# Recognizing a charged helical surface with a nanobody

A protein surface that mixes exposed leucines with glutamates and arginine poses a chemical problem: a partner must cover the hydrocarbon without stranding the neighboring charges away from water. This site lay on a phosphopantetheine-binding protein from Nocardia, and the binder was a nanobody (VHH). All structures and binding effects described here came from computation, not from measurement.

Target sequence: MAGIHEQLTALFVEDLRIERSRITPQTHLVADLGFDSLAFKITLSSIEARFAVKPPEQAAMECTTFDELALLVEECVRAQGVDRSVEPDAG

Starting nanobody: EVQLVESGGGLVQAGGSLRLSCAASGFTFSGAIMTWYRQAPGKEREWVAAIYGGGTTNYADSVKGRFTISRDNSKNTVYLQMNSLKPEDTAVYYCNVFKPSSDGGHDDYWGQGTQVTVSS

Folding the sequences together gives this model.
């Protein structure tokens, strides 16, 4: 059972070609991984493809750490009402 | 450790306003994503609004233009200003935070909620 952190780690490894050893919850996107605005746009495109959500670009660019980005993705999933643990009628 | 305490709910007439507060403790508040949810009787819990670590906000379509989420990092508090309230806004409002767990998943924490009742 893969949580959002594990799925986003897979995205970083597979789509952004970042070594898994560089990815921890506390990893700084800019300071540690060198993210610039292009990297954020690519990441957001990959997030949309994998999670079917479109996080606000500004919010994604405000994320400092990997954990903050993972939490943003999860929040966007919840905003679309697709969280199966809290949707008893959606069957 | 993590505690979220909502307050500010009550009974209000349609068209009125309320301001909810969520006092947070037990985690690093700055940078956290703070969210308001609501749950009306017999309905599933509904996402309402989020404020991200950098201050960007996002809202459910049903509340856009009427509700404003904000945060005060010096007080570890999130607010929800609710204007132009409608009877369909009647619900228990919950404050929520996600906290990363040490095993690569996440832990989410909820307050006990504060009741908002909007009468016509």
């Amino acid at each position: 059972m893969a949580g959002i952190h594990e799925q986003l780690t897979a995205l970083f490894v597979e789509d952004l070609r970042i070594e898994r050893s560089r990815i921890t919850p506390q990893t700084h996107l800019v300071a540690d991984l060198g993210f610039d605005s292009l990297a954020f746009k690519i990441t957001l495109s990959s997030i949309e493809a994998r999670f079917a959500v479109k996080p606000p670009e500004q919010a994604a660019m405000e994320c400092t750490t990997f954990d903050e980005l993972a939490l943003l993705v999860e929040e966007c999933v919840r905003a679309q009402g697709v969280d199966r643990s809290v949707e008893p009628d959606a069957g | 450790e993590v505690q979220l305490v909502e307050s500010g709910g009550g009974l209000v007439q349609a068209g009125g306003s309320l301001r909810l507060s969520c006092a947070a403790s037990g985690f690093t508040f700055s940078g956290a994503i703070m969210t308001w949810y609501r749950q009306a009787p017999g309905k599933e819990r509904e996402w309402v609004a989020a404020i991200y670590g950098g201050g960007t906000t996002n809202y459910a379509d049903s509340v856009k233009g009427r509700f404003t989420i904000s945060r005060d990092n010096s007080k570890n508090t999130v607010y929800l200003q609710m204007n132009s309230l409608k009877p369909e806004d009647t619900a228990v409002y919950y404050c929520n935070v996600f906290k990363p767990s040490s095993d690569g998943g996440h832990d989410d924490y909820w307050g006990q909620g504060t009741q908002v009742t909007v009468s016509s």

Numbering is sequential along each chain. Initially, binder I33, Y52 and F98 covered a patch around target L71 and L72. Binder T35 and W47 hydrogen-bonded to target E75, and binder D108 formed a salt bridge with target R78. Each round mutated the best binder so far, called the parent sequence.

## Round 1: T35Y+F98N

T35Y+F98N probably impaired binding and was dropped. Binder T35 had bonded to target E75, while F98 had covered target L71, E74 and R78. The variant could not be placed reliably, so crowding by tyrosine and loss of nonpolar cover both remained possible causes.

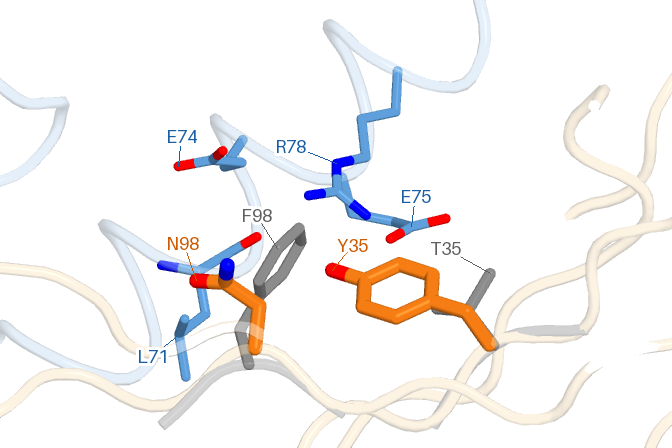
T35Y+F98N overlaid on the parent pose, with old side chains gray, new ones orange, and target L71, E74, E75 and R78 blue. The close-ups each come from a single predicted structure, whose polar contacts are dashed; the text counts only contacts that most of the models share.

## Round 2: I33W+Y52F

For I33W+Y52F, the predicted consequence was weaker binding, and the parent sequence stayed. Binder I33 had rested against target L71, L72 and E75, and Y52 against target P56, A59 and L72. No dependable structure emerged to distinguish the cost of added bulk from that of a missing hydroxyl.

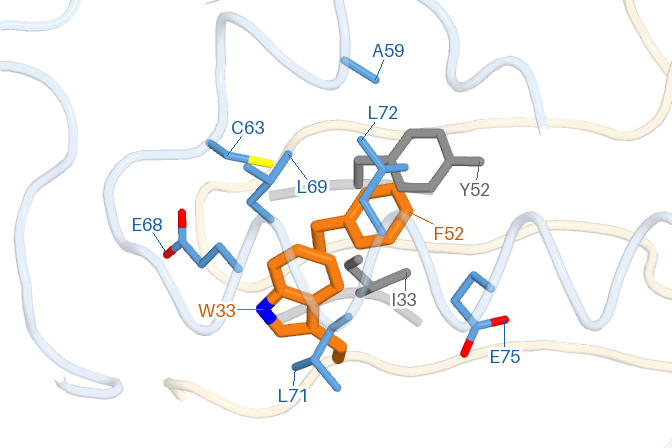
I33W+Y52F beside target A59, L71, L72 and E75.

## Round 3: G54N+G104D

Predicted affinity after G54N+G104D stood below that of the parent sequence, which was retained. These glycines had only grazed target E62 and H5, respectively. Such faint contacts did not explain the loss, and the variant's placement was uncertain.

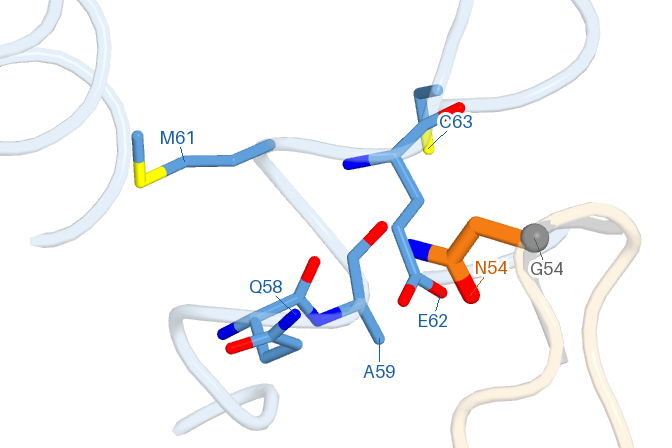
G54N overlaid on the parent pose near target Q58, A59 and E62.

## Round 4: G55L+G104L

Once G55L+G104L was in the sequence, computed affinity was about unchanged, and neither mutation was kept. Like the glycines, the leucines merely brushed target E62 and H5, with L104 also skimming target P25. Binder H106 traded packing against target E74 for contacts with target H5, D67 and A70. Apparently neither leucine buried much useful surface.

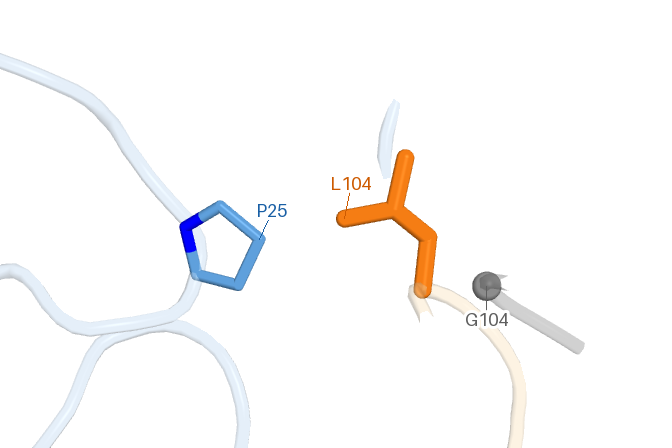
G104L near target P25, with the old binder overlaid on the new pose.

## Round 5: Y52F+G105N

Y52F+G105N probably weakened binding in the model and was discarded. It removed the hydroxyl from the ring facing target P56, A59 and L72, and replaced a glycine in glancing contact with target H5. The new contacts could not be established.

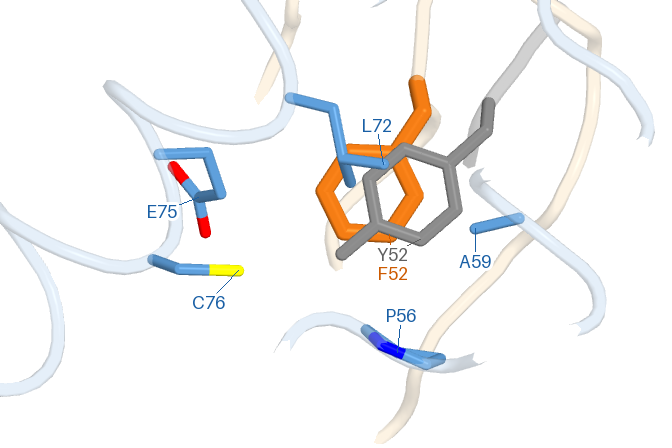
Y52F among target P56, A59, L72 and E75.

## Round 6: Y52F+G105Q

The computed consequence of Y52F+G105Q was poorer binding, leaving the parent sequence in place. The same original contacts were involved, and again no trustworthy complex resulted. Every pair containing Y52F had lost ground, suggesting that the hydroxyl mattered, although that mutation was never isolated.

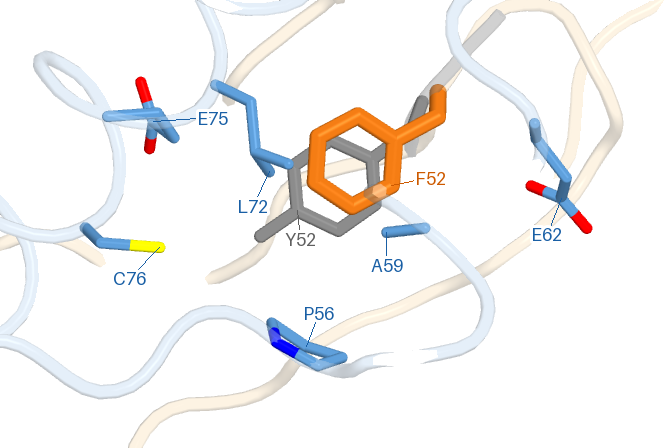
Y52F overlaid on the parent pose near target P56, A59, E62 and L72.

## Round 7: Y52W

Modelled affinity after Y52W fell below that of the parent sequence, so tyrosine stayed. Tryptophan's position was unresolved, but its larger ring may have fitted poorly among target P56, A59 and L72. Aromatic character alone seemed insufficient.

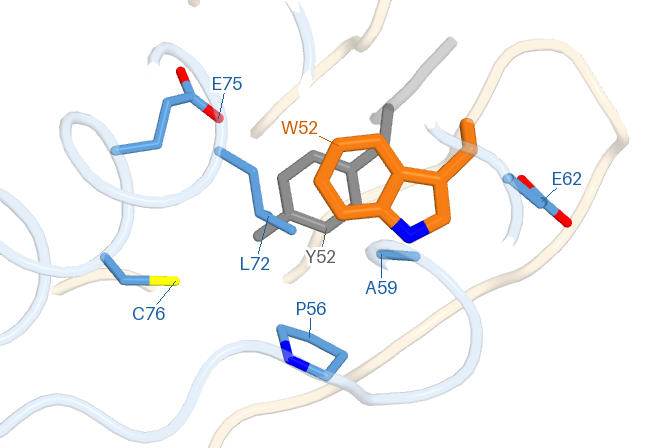
Y52W beside target P56, A59, L72 and E75.

## Round 8: G54Y+N58R

With G54Y+N58R in place, expected affinity was lower, and both were set aside. Binder G54 had lain at the fringe of target E62, and N58 at the fringe of target P56. Either larger side chain might have crowded the interface, but there was no reliable geometry to confirm this.

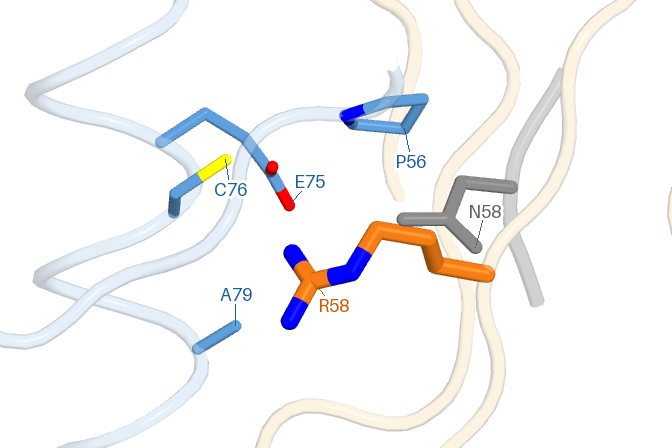
N58R near target P56, E75, C76 and A79.

## Round 9: F98L+G104Y

F98L+G104Y probably improved binding, by prediction, and entered the parent sequence. Binder L98 kept phenylalanine's contacts with target L71 and E74 but met target E75 instead of R78, against which binder D108 now packed. Y104 made no persistent contact, whereas glycine had brushed target H5. A better fit around leucine was plausible, but neither mutation was tested alone.

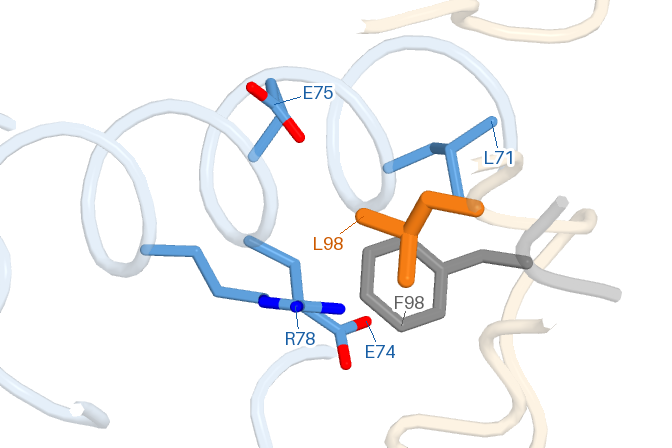
F98L against target L71, E74, E75 and R78.

## Round 10: N58V

For N58V, the predicted result was much stronger binding, and it was carried forward. Asparagine had scarcely reached target P56, whereas valine lay against R84 and S85 in a target strand. The nanobody shifted: its W47 gained target V82 and R84, and its Y52 formed a hydrogen bond to target E75 as its T35 lost one. Valine is compact, nonpolar and suited to extended backbones, which may have helped it settle beside that strand.

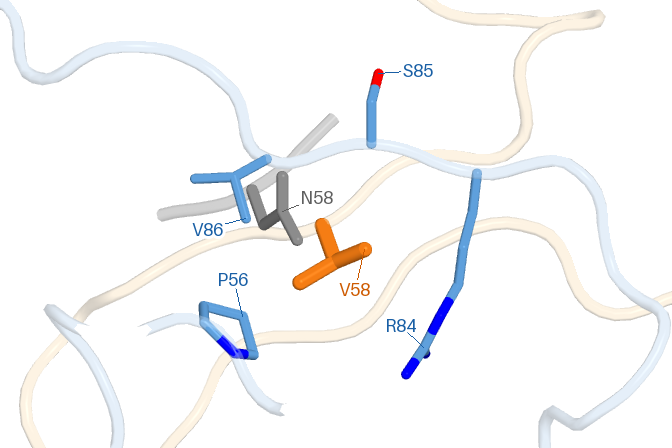
N58V beside target P56, R84, S85 and V86.

## Round 11: T57Q+V58I

Computed affinity after T57Q+V58I stood far below that of the parent sequence, which was kept. Binder T57 had shared a backbone hydrogen bond with target E87; glutamine only skimmed target V86 and E87. I58 reached target P56, R84 and V86 but left S85. Binder Y52 lost its bond to target E75, and binder K64 its contacts with target V86 and E87. The pair seemingly disturbed strand pairing.

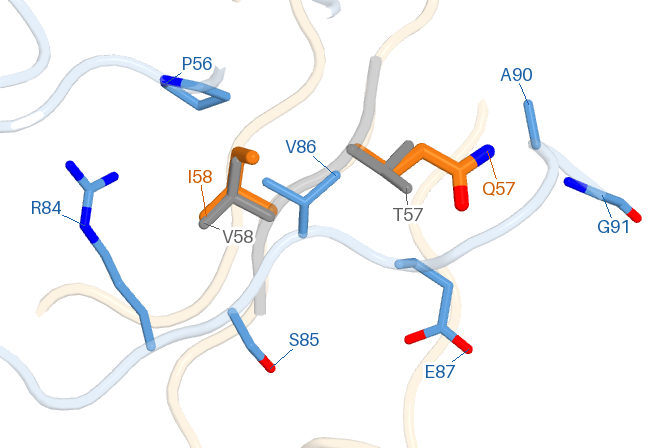
T57Q+V58I along target R84, S85, V86 and E87.

## Round 12: Y52E+T56K

Once Y52E+T56K was introduced, predicted affinity was far lower, and the pair was rejected. Binder Y52 had covered target P56, A59 and L72 while bonding to E75, and binder T56 had bonded to target E62. The variant found no convincing placement. Glutamate may have sacrificed nonpolar cover and repelled target E75, while lysine may have been too long to replace threonine.

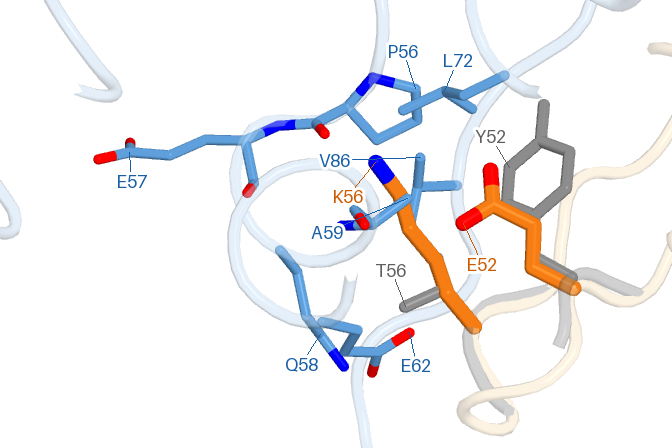
Y52E+T56K overlaid on the parent pose near target P56, A59, E62 and L72.

## Round 13: P100R+H106I

P100R+H106I probably strengthened binding in the model and joined the parent sequence. Proline had rested on target D67 and L71; arginine formed a salt bridge with D67 and lay against target H5 and P25. I106 gave up histidine's hydrogen bonds to target D67 and E74, but kept contact with target H5, L71 and E74 and added I4. Together, charge pairing and nonpolar cover apparently outweighed the losses, including binder L98's contact with target L71.

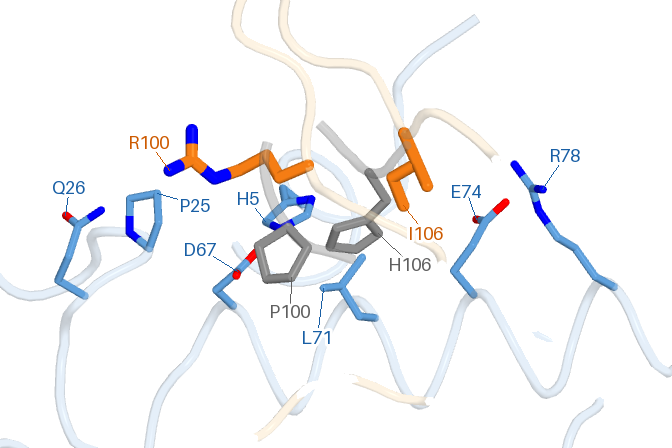
P100R+H106I near target H5, P25, D67, L71 and E74.

## Round 14: Y59P

The modelled consequence of Y59P was much weaker binding, and it was not retained. Binder Y59 had paired its backbone with target S85 and leaned on E87; proline held no lasting contact. The binder shifted, separating its W47 from target V82 and R84 and breaking its T57 backbone bond with target E87. Proline lacks an amide hydrogen and constrains the backbone, which likely disrupted the pairing.

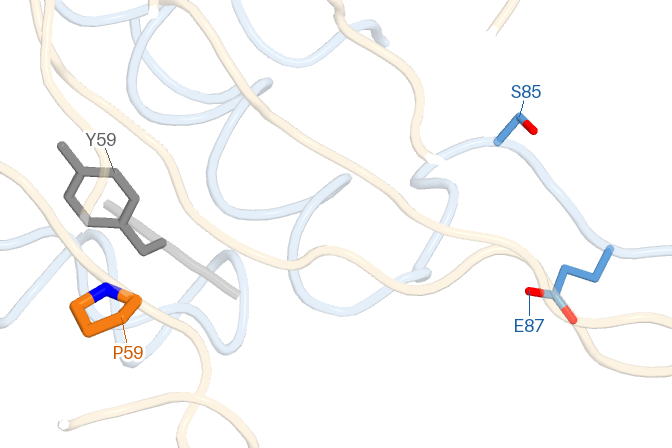
Y59P beside target S85 and E87.

## Round 15: Y52G

Expected affinity after Y52G lay far below that of the parent sequence, so tyrosine remained. Its ring had contacted target P56, A59, L72 and E75, and it had hydrogen-bonded to target E75 and R84. The variant's structure was uncertain, but removing the side chain presumably forfeited both roles.

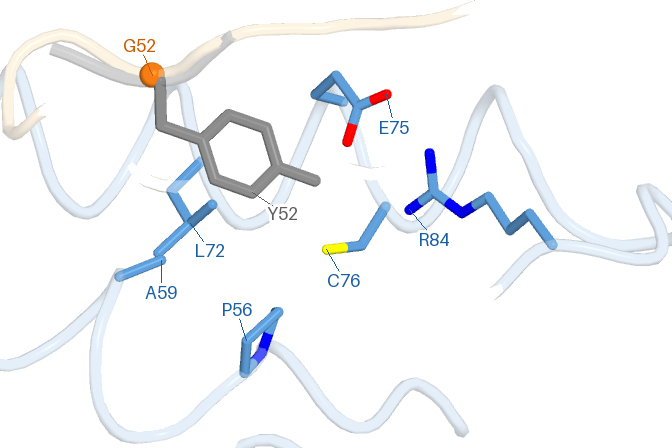
Y52G overlaid on the parent pose near target P56, L72, E75 and R84.

## Round 16: S30R+G54S

With S30R+G54S in the sequence, computed affinity was lower, and neither was adopted. Binder position 30 made no stable contact before or after. S54 engaged target E62 more fully than glycine had, and binder D61 gained a hydrogen bond to target S85. These added contacts left the decline unexplained.

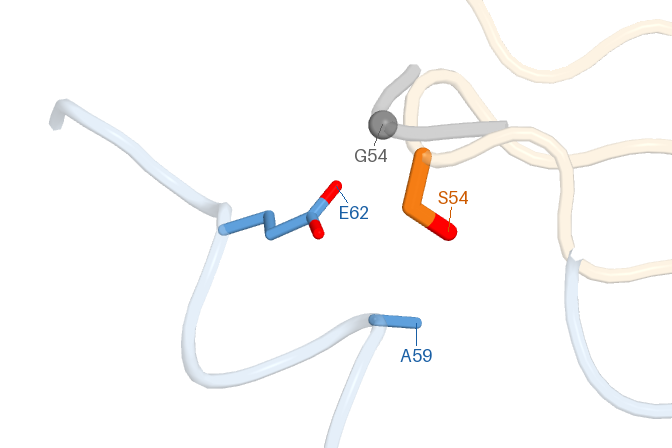
G54S beside target A59 and E62.

## The resulting nanobody: N58V+F98L+P100R+G104Y+H106I

The best design came from round 13. It was predicted to bind far better than the starting nanobody, through a confidently modelled interface.

Final sequence: EVQLVESGGGLVQAGGSLRLSCAASGFTFSGAIMTWYRQAPGKEREWVAAIYGGGTTVYADSVKGRFTISRDNSKNTVYLQMNSLKPEDTAVYYCNVLKRSSDYGIDDYWGQGTQVTVSS

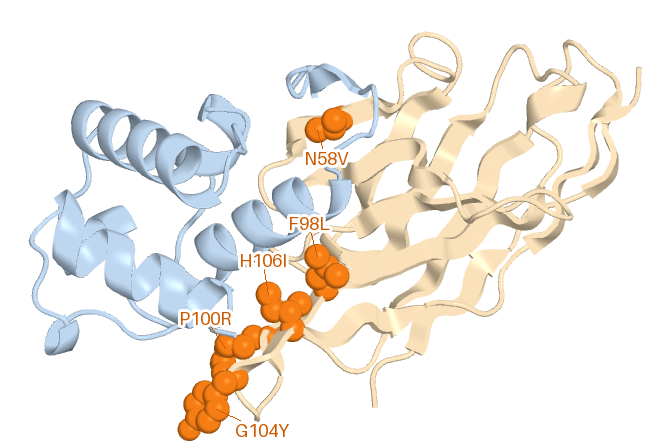
The final complex, with the target pale blue, the binder pale orange and the mutated side chains as orange spheres.

## What this target wants from a binder

On the helices, the predictions favored tyrosine at binder position 52, combining a ring over target P56, A59 and L72 with hydrogen bonds to target E75 and R84. Binder I33 and W47 supplied further cover, while binder T56 and D108 gave polar partners to target E62 and R78. Along the target strand, they favored compact, nonpolar valine at binder position 58, flanked by T57 and Y59, whose backbones paired with target E87 and S85.

Binder arginine at 100, opposite target D67, was favored together with nonpolar isoleucine at 106, as was leucine at 98 together with tyrosine at 104. The predictions disfavored replacing binder Y52, placing proline at 59, or enlarging 57 and 58 together. Replacing the peripheral glycines at binder positions 54, 55 and 105 brought no predicted gain in the combinations tried.